User: The target is a glyoxalase/bleomycin resistance protein/dioxygenase from Nitrososphaera viennensis: MSTKIFVNLPVKDLKKTMEFFGNLGFGFNPMFTDENAACMVISEDIYAMLLTEKFFKSFIPGREICDSSKSTESLVALSLESRAKVDEMIKKAVAAGGSEYREAQDYGWMYGRAFQDINGHIWKPFYADMDSAPEEMKKGSKATAGNLKKKKRVFQTFKYPDHPALAAASSFQLAMVLCDEEEDDAGAQACPLPLIPVTTSLMP

The starting binder is a nanobody, numbered sequentially along its chain: QVQLVETGGGLVQPGGSLRLSCTASGFELKFYEVTWYRQAPGKQRELVAVIKNNDGSTNYTDSVRGRFTISRDNTKNMVYLQMNSLKPEDTAVYYCNVGYSDSWGQGTQVTVSS

Backbone model:
């Protein structure tokens, strides 16, 4: 049995938010959707629960919801199949009432953009071609490789049958987030993320 | 309570046509993609057609492309599968499913035989 993730996000208007993400091509599960929450399916085992603010607050007594119009609590990165799919999602997000957030970041082997949804949450669709990544990204440390020298580096991939938004999710999400945190604004440099074994460490 | 009811099945000769209906109750169908599946005896359930919630775009498995048409009417809370040029290999129980639901109805039997 694999671990599942349910990212809970507060939203100001549940039905309008469902329309927004539906227009981006995301699907929903009606069995886990009511007037307080909608279950958005990102991929197999990866979900976002869109919660009314009142329902979200019921889980965080003594805490306040972040004002996403003025501050950012988290970034949700989505690995997509191609640069064209990244551009397509941004266009759909803007057309649905969101806005593009920052200029595109293009490192050749990794291409990322960002949009702010109608609730102010920031989403970062990206594409990464690890075969074209800088050589230091393709090699593990010798100490780490020495401890795993008989094991092949394998990125874990999740395939989603015939659902476009779900097929866009992949195992490169961590690399995109870490590369953004490694000083894209201070001075461009290759992402220093070592190749991550995708084997049992990402599987239950 | 989320419920889907499939109707419109029956016995038809090869080359004939049938229109299946999927009626939703307890929720607004417009927010969800709808998928038709079919299951022949002794076989796994297979995808037939899908219609998207956002733009109404459709996709079909290769064996039915050009013969079957999926459509929706959100004002009636219904989805249809128009099946033309039916072949014996289309014989199956047909099910509709919404979103990423694990809930299945009884389906509707389609039998194509001379």
């Amino acid at each position: 049995m694999s671990t599942k993730i349910f990212v809970n996000l507060p939203v100001k208007d549940l039905k309008k938010t469902m329309e927004f993400f539906g227009n981006l091509g995301f699907g929903f599960n009606p069995m886990f959707t009511d007037e307080n929450a909608a279950c958005m399916v990102i991929s197999e085992d990866i979900y976002a629960m869109l919660l009314t603010e009142k329902f979200f607050k019921s889980f965080i007594p003594g805490r306040e919801i972040c004002d996403s119009s003025k501050s950012t609590e988290s970034l949700v990165a989505l690995s997509l199949e191609s640069r064209a799919k990244v551009d397509e999602m941004i266009k759909k997000a803007v057309a649905a009432g969101g806005s593009e957030y920052r200029e595109a970041q293009d490192y050749g082997w990794m291409y990322g953009r960002a949009f702010q949804d109608i609730n102010g949450h920031i989403w970062k669709p990206f594409y990464a071609d690890m075969d074209s990544a800088p050589e230091e990204m393709k090699k593990g440390s010798k100490a780490t490789a020495g401890n795993l020298k008989k094991k092949k580096r394998v990125f874990q991939t999740f395939k989603y049958p015939d659902h476009p938004a779900l097929a866009a999710a992949s195992s490169f999400q961590l690399a995109m987030v870490l590369c953004d945190e490694e000083e894209d604004d201070a001075g461009a440099q290759a992402c220093p993320l070592p190749l991550i074994p995708v084997t049992t460490s990402l599987m239950p | 309570q989320v419920q889907l009811v499939e109707t419109g099945g029956g016995l038809v000769q090869p080359g004939g046509s049938l229109r299946l209906s999927c009626t939703a109750s307890g929720f607004e169908l417009k927010f969800y993609e709808v998928t038709w599946y079919r299951q022949a005896p002794g076989k796994q359930r297979e995808l037939v057609a899908v219609i998207k919630n956002n733009d109404g775009s459709t996709n079909y498995t290769d064996s039915v492309r050009g013969r079957f048409t999926i459509s929706r009417d959100n004002t009636k809370n219904m989805v249809y599968l128009q099946m033309n040029s039916l072949k014996p290999e289309d014989t199956a129980v047909y099910y509709c499913n919404v979103g990423y639901s694990d809930s299945w109805g009884q389906g509707t039997q389609v039998t194509v035989s001379s």

Where does it sit?

Advisor: On a patch combining the target's helical Lys15, Met18, Glu19, Gly22 and Asn23, a loop running from Phe26 to Thr33, and Val41 on a strand. The binder's Glu28 and Lys30 form salt bridges with target Lys15 and Glu19, while its Phe31, Tyr32 and Tyr100 lay aromatic rings against the surface. Every structure and outcome here is computed, with no assay behind it.

User: The first round is Glu33→Tyr in the binder's CDR1, where the glutamate has no steady contact. Does that push predicted affinity up or down?

Advisor: Down. The variant has no reliable pose, so no contact explains the drop.

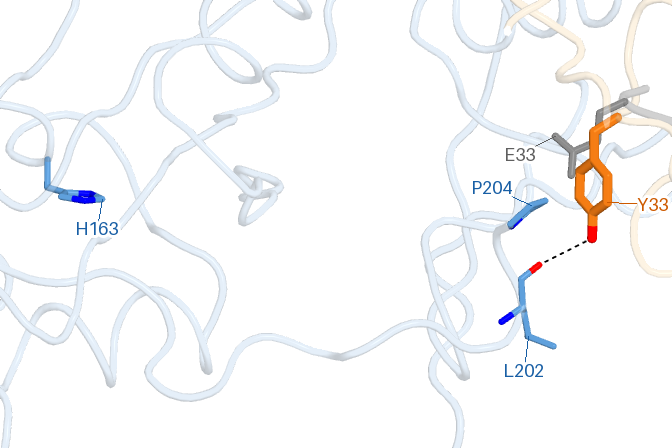
Glu33→Tyr with target His163, Leu202 and Pro204, showing the old side chain in gray, the new in orange and target residues in blue. Each close-up shows one of several predicted models, with close polar atoms joined by dashes; a bond that most other predictions lack is treated as absent in the text.

User: Next is Asn54→Ser/Ser101→Ile. Asn54 in CDR2 rests against target Asn23, and Ser101 in CDR3 against target Pro30. True or false: this variant is predicted to bind less tightly than the running best.

Advisor: True. It cannot be placed with confidence, and either swap could be responsible.

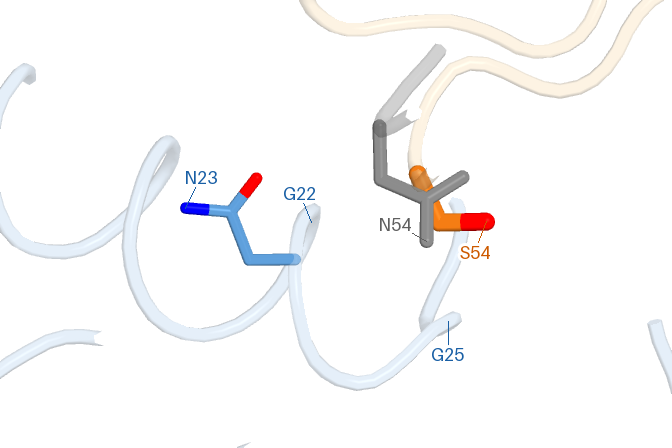
Asn54→Ser with target Gly22, Asn23 and Gly25.

User: Phe31 in CDR1 lies across target Lys15, Met18 and Glu19. Would Phe31→Glu be expected to beat the running best?

Advisor: Probably not; it falls far short, with no dependable pose. The ring likely covers the methionine and the nonpolar stems of the charged residues. Glutamate gives up that cover and may repel target Glu19.

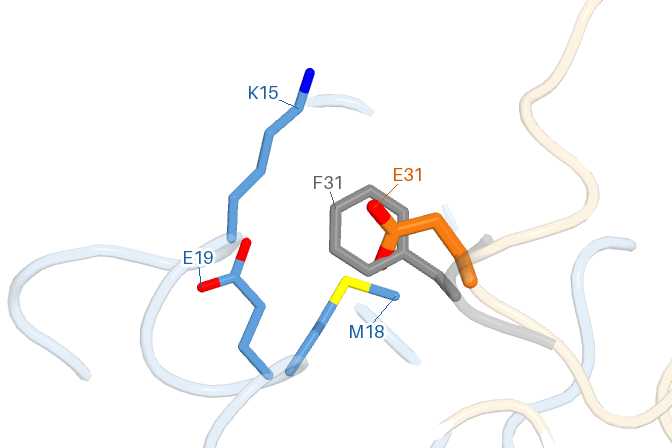
Phe31→Glu laid onto the earlier design's pose, with target Lys15, Met18 and Glu19.

User: Val98 in CDR3 sits against target Pro30. How would Val98→Asp change the modelled interaction?

Advisor: It would weaken it, leaving the pose uncertain. A proline ring offers a carboxylate no hydrogen bond, so this spot probably suits a nonpolar side chain.

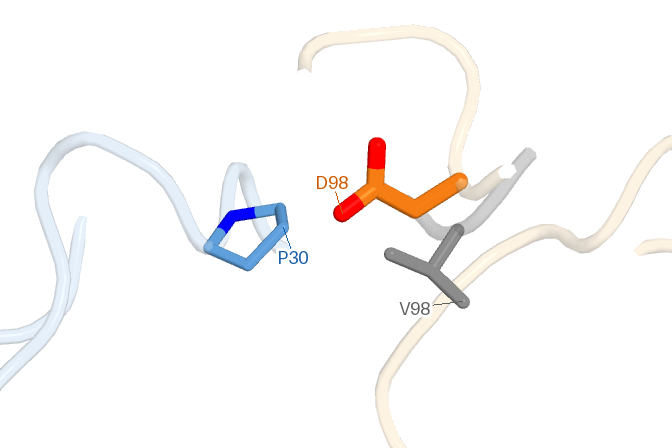
Val98→Asp with target Pro30.

User: Asp102 in CDR3 makes no lasting contact. Does Asp102→Lys move predicted affinity up or down?

Advisor: Neither direction, it seems. The pose shifts and binder Ser103 leaves target Met31, but the lysine finds no steady partner either, which may be why its charge matters little.

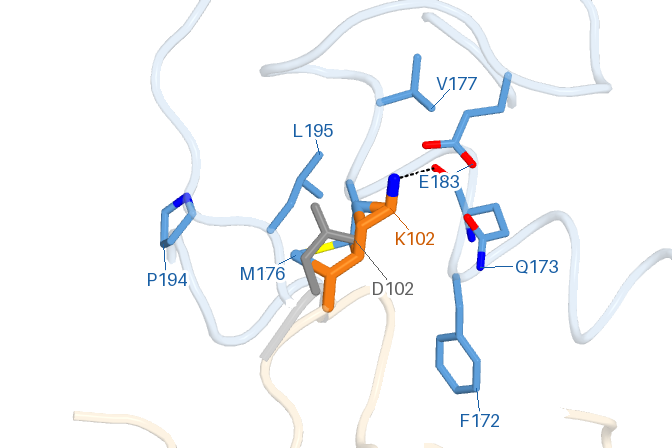
Asp102→Lys, with the old binder laid onto the new pose, near target residues including Phe172, Met176 and Glu183.

User: Now Val50→Ile/Asn54→Gly, both in CDR2. Val50 has no steady contact, and Asn54 leans on target Asn23. True or false: predicted binding is weaker than for the running best.

Advisor: False; it is predicted to be much tighter, and this becomes the running best. Ile50 still makes no steady contact, while Gly54 just grazes target Gly22 and Asn23. Losing a side chain may let CDR2 settle closer to the helix, or isoleucine may support the loop from within. This round cannot separate the two.

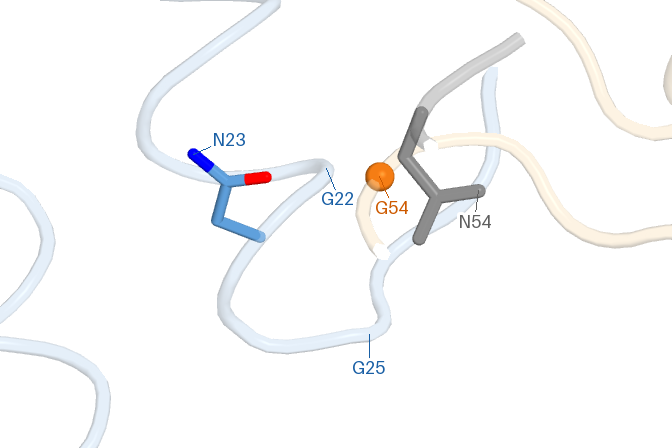
Asn54→Gly with target Gly22, Asn23 and Gly25.

User: Gly99 in CDR3 only brushes target Phe28 and Pro30. If Gly99→Pro were built, should we expect it to outbind the running best?

Advisor: Most likely, yes, and it joins Ile50 and Gly54 in the running best. Proline brushes the same two residues. Binder Tyr32 loses target Met18, and binder Tyr100 loses both its packing with target Gly27 and its backbone hydrogen bond with target Phe28. The contacts therefore don't explain the gain; proline may stiffen CDR3 in a useful shape.

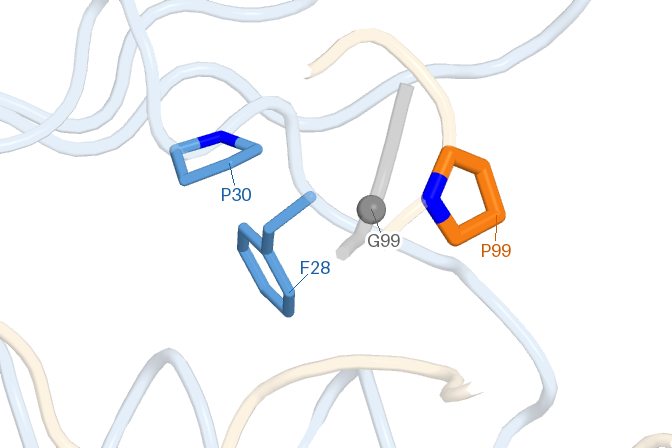
Gly99→Pro with target Phe28 and Pro30.

User: On this new background, Glu33 has no steady contact and Asp102 grazes target Met31. How would Glu33→Tyr/Asp102→Lys change the predicted interaction?

Advisor: It would weaken it. Tyr33 hydrogen-bonds to the backbone of target Gly25 and lies against target Gly27, while Lys102 still grazes target Met31. Those added contacts don't account for a loss.

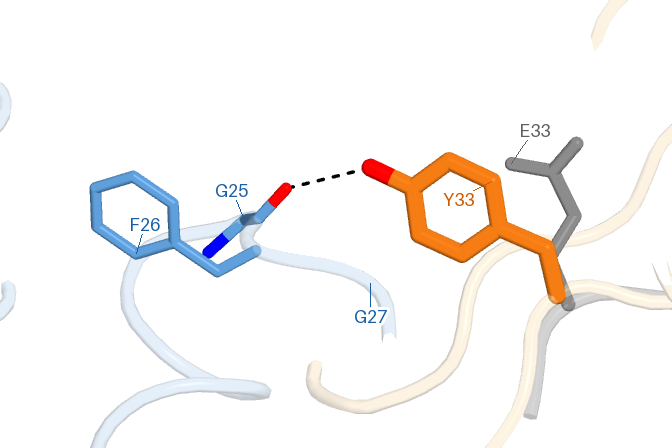
Glu33→Tyr with target Gly25, Phe26 and Gly27.

User: Consider Glu33→Tyr/Lys52→Glu. Neither Glu33 nor CDR2's Lys52 holds a steady contact. Does computed affinity go up or down?

Advisor: Down, by a lot. Tyr33 again bonds to the target's Gly25 backbone and rests on its Phe26 and Gly27. Glu52 only skims target Gly25, Lys159 and Tyr160. The pair doesn't reveal what the charge reversal does alone.

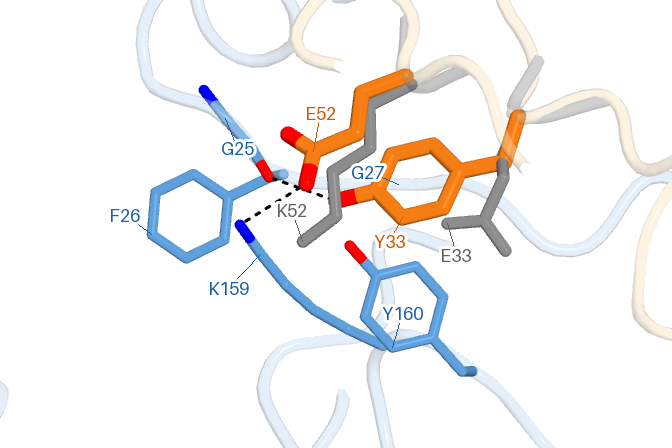
Glu33→Tyr/Lys52→Glu, with the old binder laid onto the new pose, near target Gly25, Phe26, Gly27, Lys159 and Tyr160.

User: Take Glu33→Tyr alone on the running best, again replacing a glutamate with no steady partner. True or false: it is predicted to bind less tightly.

Advisor: True, and by a wide margin. Tyrosine makes the same hydrogen bond to target Gly25 and packs against target Phe26 and Gly27, yet it suffices for a large loss. The contacts give no reason. Perhaps its bulk disturbs how the neighboring binder loops sit.

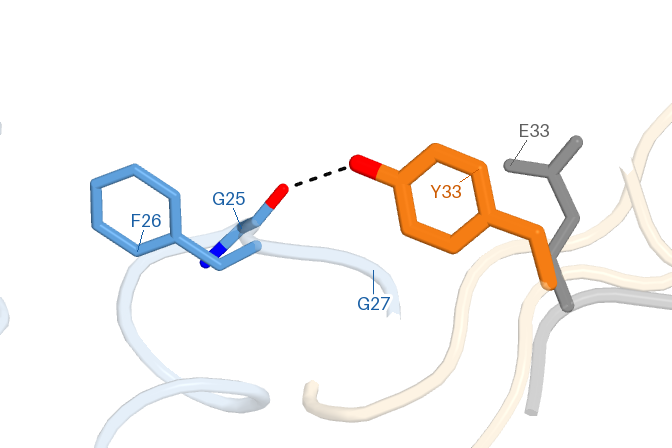
Glu33→Tyr with target Gly25, Phe26 and Gly27.

User: Binder Gly54 lightly touches target Gly22 and Asn23. Would Gly54→His be expected to beat the running best?

Advisor: Probably not; it falls well short. Histidine presses against both residues, and the interface rearranges. Binder Phe27 gains target Pro30, while binder Tyr100 gains target Glu44 and trades packing on target Asn29 for a backbone hydrogen bond to it. However, binder Lys30 loses its salt bridge with target Glu19, and binder Asn53 loses a hydrogen bond to the target's Phe26 backbone. The ring likely pries CDR2 away from its partners.

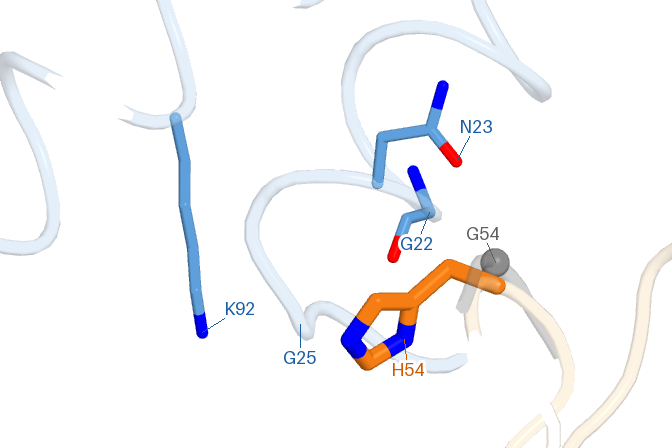
Gly54→His with target Gly22, Asn23, Gly25 and Lys92.

User: How would Asp102→Lys alone change the modelled interaction now that the aspartate grazes target Met31?

Advisor: It likely wouldn't change it, so the running best stays. Lysine has no steady contact. As before, this position seems too peripheral for charge to count.

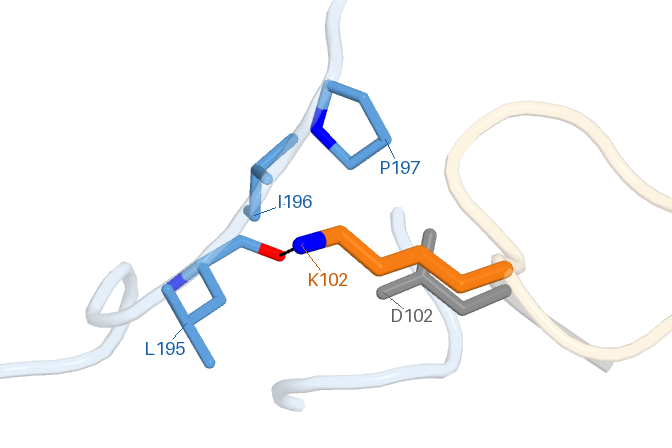
Asp102→Lys, with the old binder laid onto the new pose, near target Leu195, Ile196 and Pro197.

User: Asn53 in CDR2 hydrogen-bonds to the backbone of target Phe26. Does Asn53→Asp send predicted affinity up or down?

Advisor: Down. The pose shifts, and aspartate makes only glancing contact with target Gly22, Phe26 and Phe28. It has nearly the same shape as asparagine but no amide NH₂, which suggests that the position needs a hydrogen-bond donor for a backbone carbonyl.

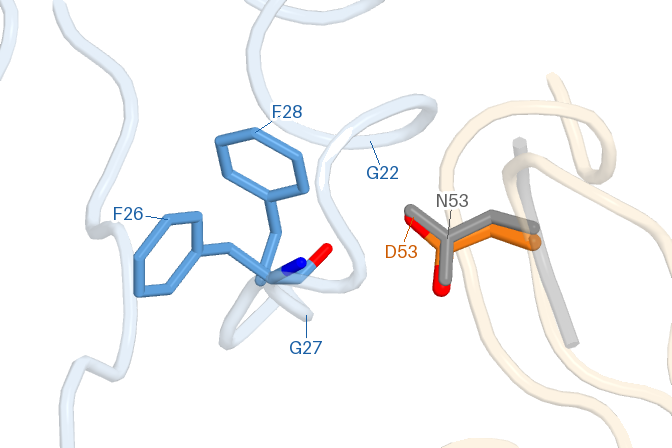
Asn53→Asp with target Gly22, Phe26, Gly27 and Phe28.

User: Next is Asn53→Leu/Ser101→Pro. Asn53 has that bond to target Phe26, and Ser101 skims target Pro30 and Met31. True or false: modelled binding is weaker than for the running best.

Advisor: True, far weaker, and no trustworthy pose emerges. Leucine's side chain cannot donate a hydrogen bond either, but proline could also distort CDR3, so the cause stays open.

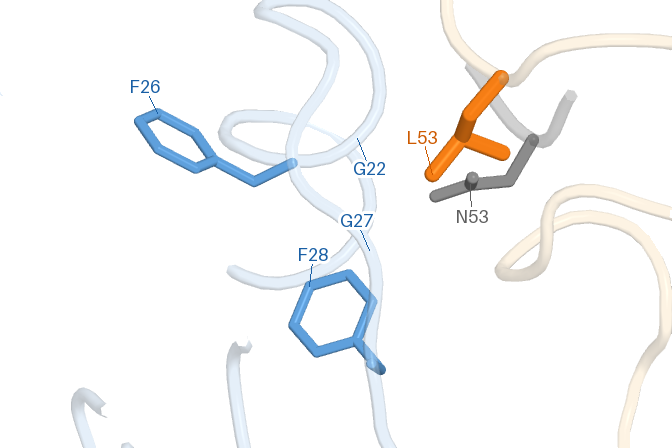
Asn53→Leu with target Gly22, Phe26, Gly27 and Phe28.

User: Tyr32 in CDR1 lies against target Phe28 and Pro30, and Asp102 grazes target Met31. Would Tyr32→Arg/Asp102→Asn be predicted to outdo the running best?

Advisor: Probably not; it trails badly and has no reliable pose. Since position 102 tolerates lysine, suspicion falls on trading an aromatic ring for a flexible charge beside two nonpolar rings. Neither swap is tested alone, though.

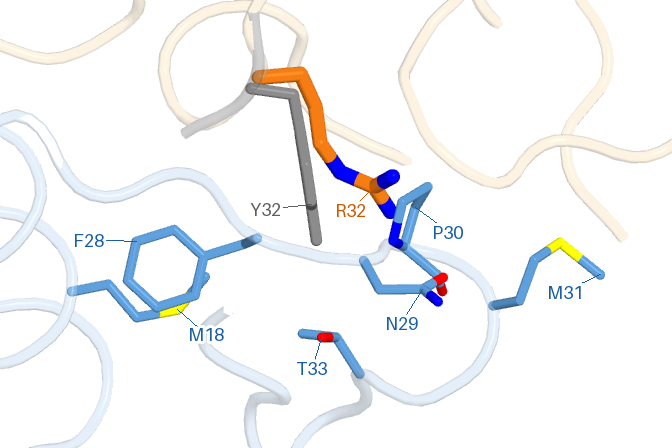
Tyr32→Arg laid onto the earlier design's pose, with target residues including Met18, Phe28 and Pro30.

User: How would Gly54→Ile change the predicted interaction, given the glycine's light touch on target Gly22 and Asn23?

Advisor: It would weaken it greatly. Isoleucine presses on target Gly22 and the pose shifts. Together with histidine, this suggests there is little room against the helix, or that the loop needs a backbone shape that glycine adopts easily. The earlier serine variant can't settle this, since it carried a second swap.

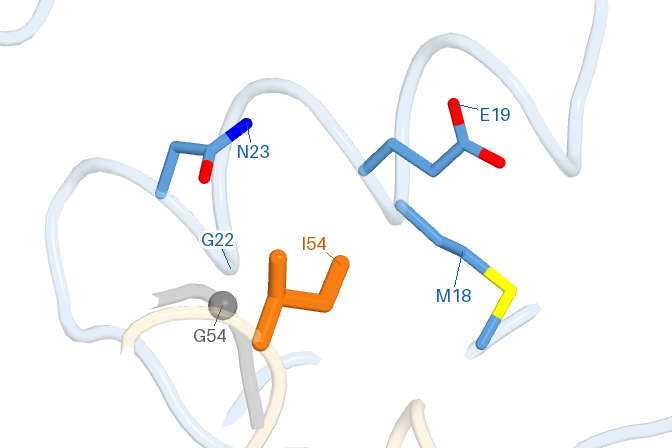
Gly54→Ile with target Met18, Glu19, Gly22 and Asn23.

User: Which design comes out best overall?

Advisor: The one carrying Val50→Ile/Asn54→Gly/Gly99→Pro. It is predicted to bind far better than the start, although its modelled interface is only moderately confident.

Its sequence is: QVQLVETGGGLVQPGGSLRLSCTASGFELKFYEVTWYRQAPGKQRELVAIIKNGDGSTNYTDSVRGRFTISRDNTKNMVYLQMNSLKPEDTAVYYCNVPYSDSWGQGTQVTVSS

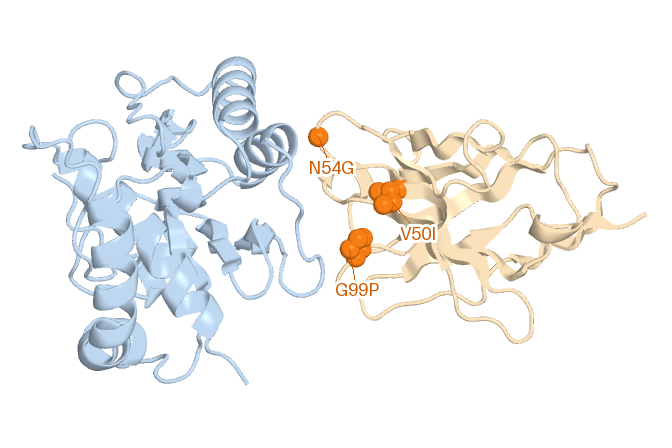
The final complex, with the target pale blue, the binder pale orange and side chains that differ from the start as orange spheres.

User: What does this target want from a binder?

Advisor: The predictions favor nonpolar cover for its helix and loop: binder Phe31 over target Lys15, Met18 and Glu19, binder Tyr32 against target Phe28 and Pro30, and binder Val98 on target Pro30. Binder Tyr100 covers target Asn29 and Val41, and binder Glu28 and Lys30 pair with target Lys15 and Glu19, though no swap tests these three.

In the binder's CDR2, they favor a hydrogen-bond donor at 53 for the target's Phe26 backbone and glycine at 54, accompanied by Ile50, whose own contribution is unknown. In CDR3 they favor proline at 99 and accept either charge at 102.

They argue against acidic side chains at binder positions 31, 98 and 53, bulk at 54, and tyrosine at 33, even when that tyrosine adds contacts.